Student: What is the target, and where is its site?

Tutor: It is a DUF1330 domain-containing protein from Pseudomonadota. The site is mostly helical, with neighbouring strand and loop residues. Every structure and binding effect here is predicted by computation rather than measured.

Student: The target sequence is: MAYLSVLAVTPTSEDWIPDYIGPANRLVAQYGGKYLARTSSHEQLEGPKDDAALRIVIEWPSKEAAVRFMNDPDYMPHLQARAEGSRSFHFLIEGKDDLA

The starting binder, a nanobody, is: QVQLQESGGGLVQAGGSLRLSCAASGGTFRILTAAWFRQAPGKAREFAAGIFWSSGTTDYEDSVKGRFTISRDNAKNTMYLQMNSLKPEDTAVYYCAALIEYYDPVRGYPRQRVYWGKGTQVTVSS

Numbering is sequential along each chain, not an antibody scheme. Is the binder's arginine 113 to glycine variant worse than this parent sequence?

Tutor: Yes, it is predicted to be worse. Arg113, in the CDR3 loop, forms a salt bridge with target Glu84. Glycine has no side chain to pair with that acid and only grazes target Gln80 and Ala83.

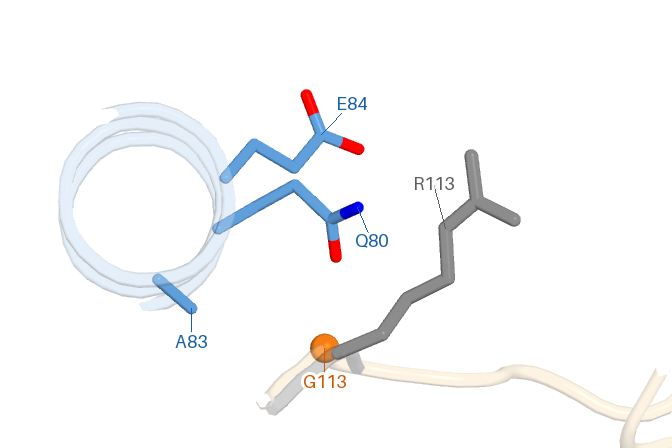
Arginine 113 to glycine beside target Gln80, Ala83 and Glu84, with the old side chain gray, the new orange and target residues blue. In every panel, a dashed line is a polar contact in that particular model; the discussion ignores those that don't recur across predictions.

Student: Say what glutamine 112 to histidine does to the interaction.

Tutor: It loosens it greatly, by prediction. Gln112, in CDR3, hydrogen-bonds to the backbone of target Ser88. Histidine's shorter, stiffer side chain may not reach, though the variant cannot be placed reliably.

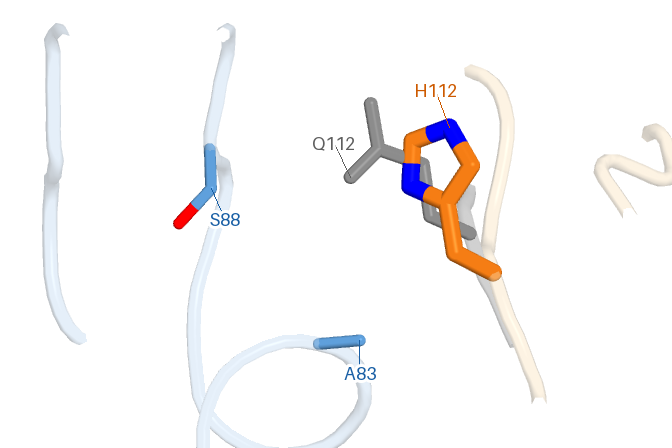
Glutamine 112 to histidine, with target Ala83 and Ser88.

Student: Is threonine 33 to aspartate harmful or helpful?

Tutor: Harmful, the predictions suggest. Thr33, in CDR1, just brushes target Met70. No trustworthy arrangement emerges for aspartate; perhaps an acid is costly to bury beside methionine.

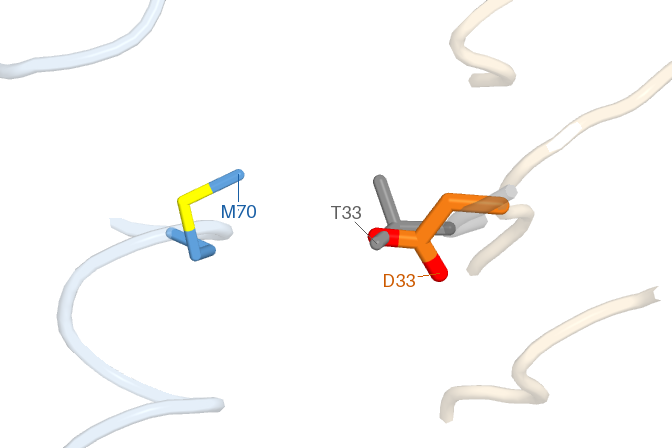
Threonine 33 to aspartate, with target Met70.

Student: Is the glycine 50 to alanine variant worse than the parent sequence?

Tutor: No, it is computed to be about equivalent, and is not kept. Either residue at this CDR2 position only skims target Val67 and Asn71. Binder Ala35 and Phe52 lose some packing, and binder Asp59 nears the like-charged target Glu64, without evident cost.

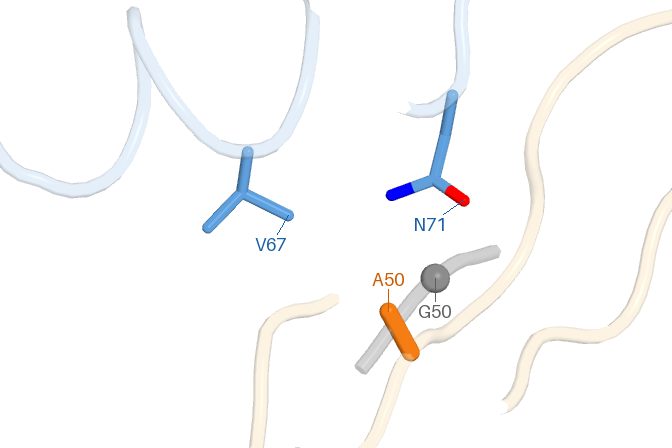
Glycine 50 to alanine, with target Val67 and Asn71.

Student: What does threonine 57 to methionine do?

Tutor: It loosens the modelled interaction. Thr57, in CDR2, rests against target Lys63. Methionine also reaches target Val67, but binder Ala35 loses target Asn71 and binder Phe52 loses target Ala66. Those losses also accompany the harmless previous round, so the cause is unclear.

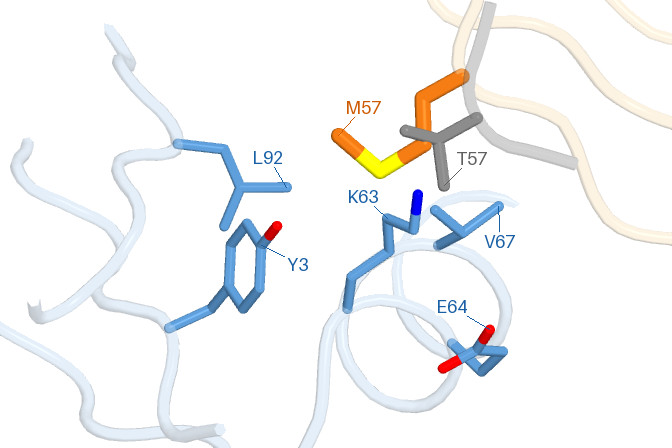
Threonine 57 to methionine, with target Lys63, Glu64 and Val67 among the residues drawn.

Student: Is phenylalanine 52 to aspartate harmful or helpful?

Tutor: Very harmful, by prediction. Phe52, in CDR2, lies on a nonpolar patch of target Ala66, Val67, Met70 and Leu92. The variant's position is uncertain, but a charge probably suits that surface poorly.

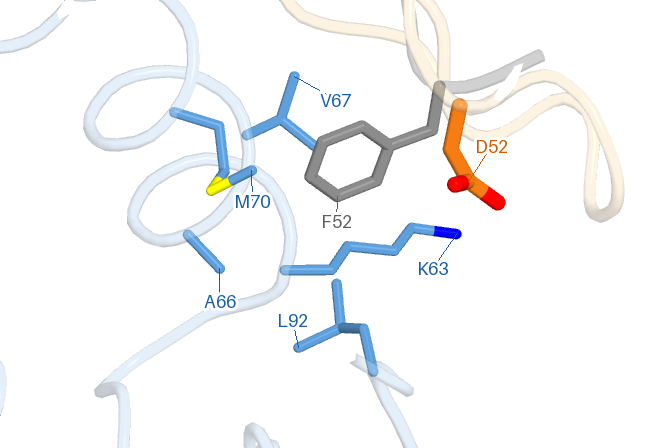
Phenylalanine 52 to aspartate, with target Lys63, Ala66, Val67, Met70 and Leu92.

Student: Is the arginine 113 to tyrosine variant worse?

Tutor: Yes, far worse in the prediction. Tyrosine lacks the charge for arginine's salt bridge with target Glu84, and no dependable complex emerges.

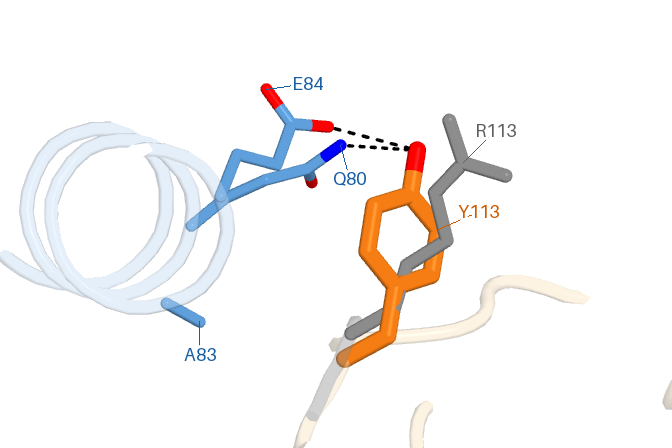
Arginine 113 to tyrosine, with target Gln80, Ala83 and Glu84.

Student: Say what threonine 33 to lysine does.

Tutor: It tightens the predicted interaction, and this variant becomes the parent sequence. Where threonine only brushes target Met70, lysine lies along it and hydrogen-bonds to its backbone and to target Asn71. A long, flexible chain with a donor at its tip seems to suit this spot. Binder Arg113 also gains packing on target Glu84, while binder Ala35 loses target Asn71 and binder Phe52 loses target Ala66 and Leu92.

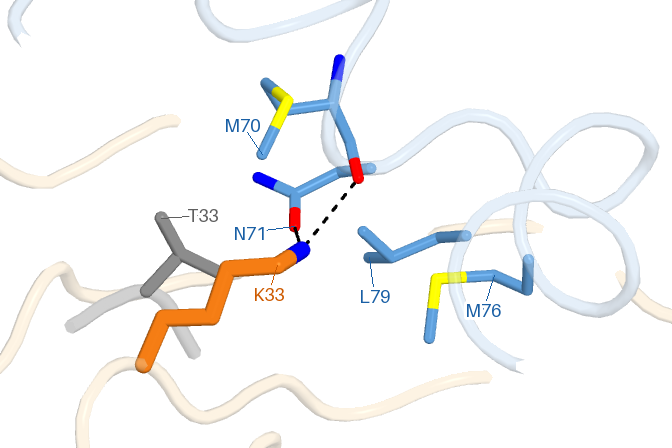
Threonine 33 to lysine, with target Met70, Asn71, Met76 and Leu79.

Student: Is valine 114 to isoleucine harmful or helpful?

Tutor: Neither, by prediction, so valine stays. Val114, in CDR3, sits against target Leu79 and Gln80. Isoleucine adds target Met76 and a backbone hydrogen bond to Gln80. However, binder Trp116 loses that methionine and binder Phe37 loses target Asn71, so the changes may cancel.

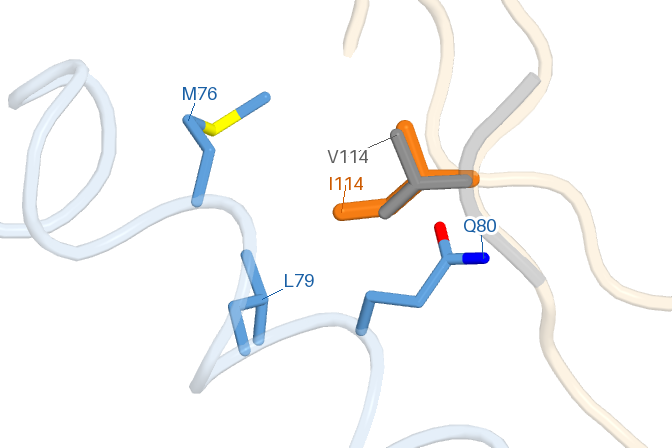
Valine 114 to isoleucine, with target Met76, Leu79 and Gln80.

Student: Is the aspartate 59 to tryptophan variant worse than the parent sequence?

Tutor: Yes, it is expected to be much worse. Asp59, in CDR2, touches target Val67 and forms a salt bridge with target Arg68. Tryptophan leans on target Lys63, Glu64 and Val67, but cannot pair charges. Binder Lys33 and Tyr60 also lose hydrogen bonds to target Asn71 and Arg68, respectively, and binder Thr57 leaves Lys63. Bulk seems a poor substitute for that polar network.

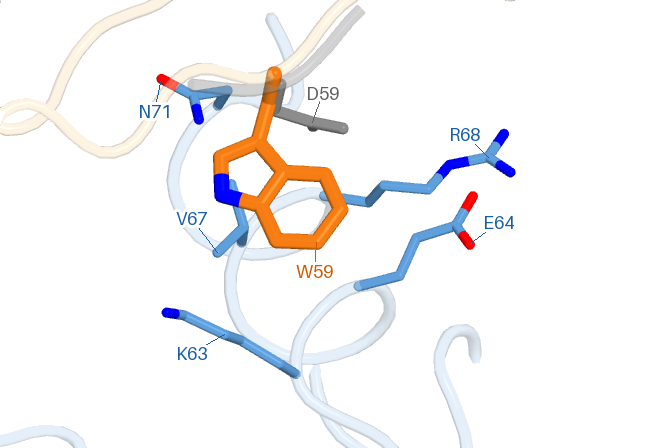
Aspartate 59 to tryptophan, with target Lys63, Glu64, Val67, Arg68 and Asn71.

Student: What does lysine 33 to tryptophan do?

Tutor: It loosens the computed interaction. The ring meets target Met76, giving up lysine's hydrogen bonds to target Met70 and Asn71. Binder Phe47 gains target Pro73, and binder Asp59 bonds to Asn71 as binder Phe37 leaves it, but these shifts apparently do not compensate.

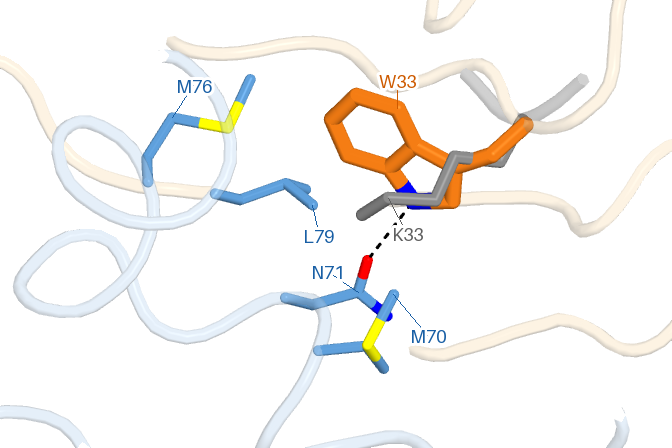
Lysine 33 to tryptophan, with target Met70, Asn71, Met76 and Leu79.

Student: Is glycine 50 to alanine harmful or helpful with Lys33 present?

Tutor: Harmful here, according to the prediction. Glycine hardly meets target Asn71, whereas alanine presses against it. The methyl may crowd a residue that binder Lys33 now engages, which could explain why it is tolerated alongside threonine.

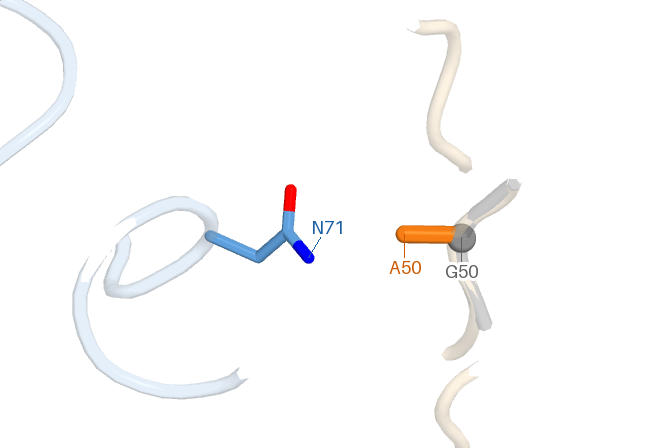
Glycine 50 to alanine, with target Asn71.

Student: Is the lysine 33 to tyrosine variant worse?

Tutor: Yes, it is modelled as far worse, with no convincing placement. As with tryptophan, a rigid ring probably cannot reproduce lysine's bonds to target Met70 and Asn71.

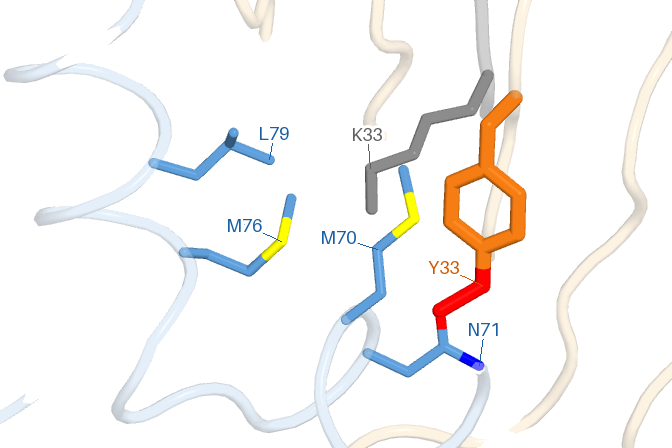
Lysine 33 to tyrosine, with target Met70, Asn71, Met76 and Leu79.

Student: Say what phenylalanine 52 to leucine does.

Tutor: It tightens the predicted interaction, giving a new parent sequence. Phenylalanine rests on target Val67 and Met70, while leucine only grazes target Lys63 and Val67, so contacts do not explain the gain. Unlike aspartate, leucine stays nonpolar, and its smaller size may let its neighbours settle.

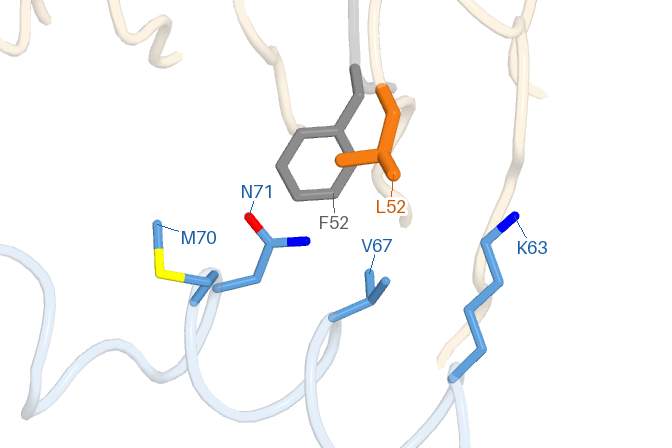
Phenylalanine 52 to leucine, with target Lys63, Val67, Met70 and Asn71.

Student: Is arginine 113 to tyrosine harmful or helpful on this parent sequence?

Tutor: Again very harmful, by prediction. Tyrosine keeps the packing against target Glu84 but loses the salt bridge.

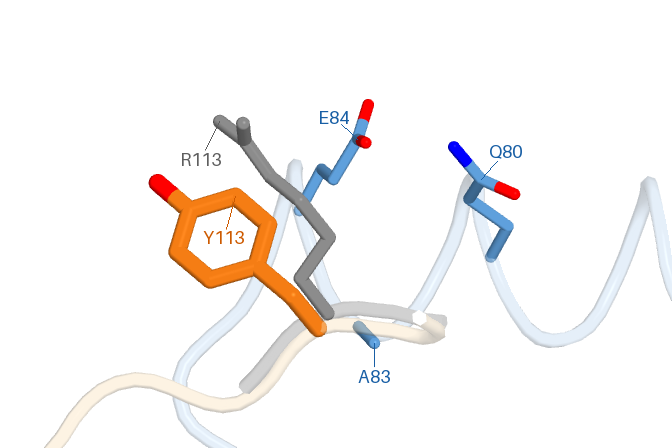
Arginine 113 to tyrosine, with target Gln80, Ala83 and Glu84.

Student: Is the arginine 113 to leucine variant worse?

Tutor: Yes, it is computed to be far worse. Leucine likewise touches target Glu84 without pairing with it. Tiny, aromatic and aliphatic replacements all fare worse here, which points to the missing charge.

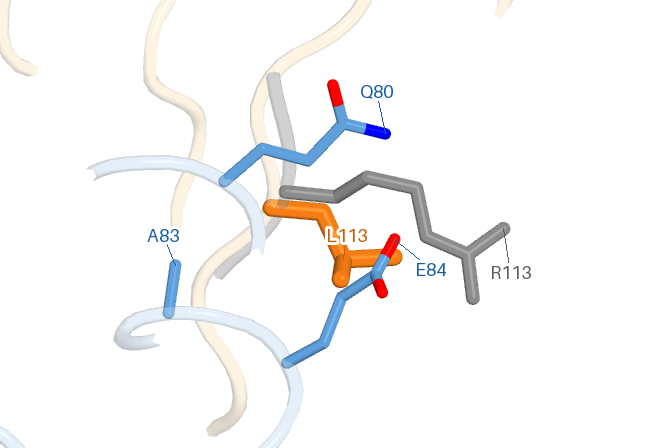
Arginine 113 to leucine, with target Gln80, Ala83 and Glu84.

Student: Which design is best overall?

Tutor: The one carrying threonine 33 to lysine and phenylalanine 52 to leucine. It is predicted to bind far better than the start, with a confidently modelled interface. Its sequence is: QVQLQESGGGLVQAGGSLRLSCAASGGTFRILKAAWFRQAPGKAREFAAGILWSSGTTDYEDSVKGRFTISRDNAKNTMYLQMNSLKPEDTAVYYCAALIEYYDPVRGYPRQRVYWGKGTQVTVSS

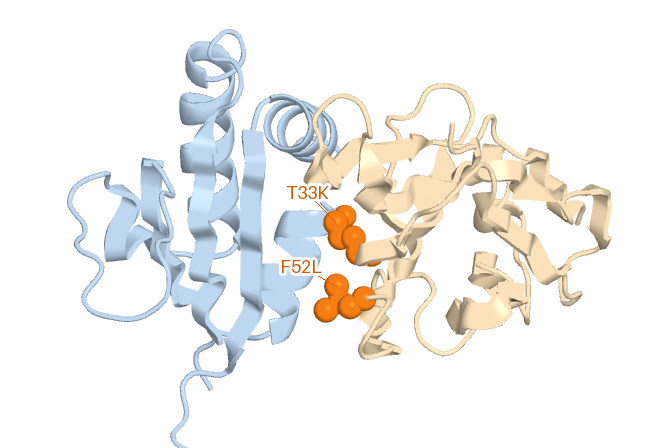
The final complex, target pale blue and binder pale orange, with side chains that differ from the start as orange spheres.

Student: What does this target want from a binder?

Tutor: The predictions favor matched charges: binder Arg113 against target Glu84, and binder Asp59 against target Arg68, which binder Asp62 also pairs with in the final model. They favor a long, flexible donor, lysine, at binder position 33 for target Met70 and Asn71. Elsewhere on the binder, they prefer leucine at 52, glycine at 50, threonine at 57, glutamine at 112, and valine or isoleucine at 114. Binder Phe37, Phe47, Tyr109 and Trp116 supply aromatic packing, though no round tests them.

They disfavor uncharged residues at 113, acids at 33 or 52, rings at 33, 59 or 112, and methionine at 57. Extra packing alone does not reliably improve predicted binding, especially when it costs a salt bridge or hydrogen bond.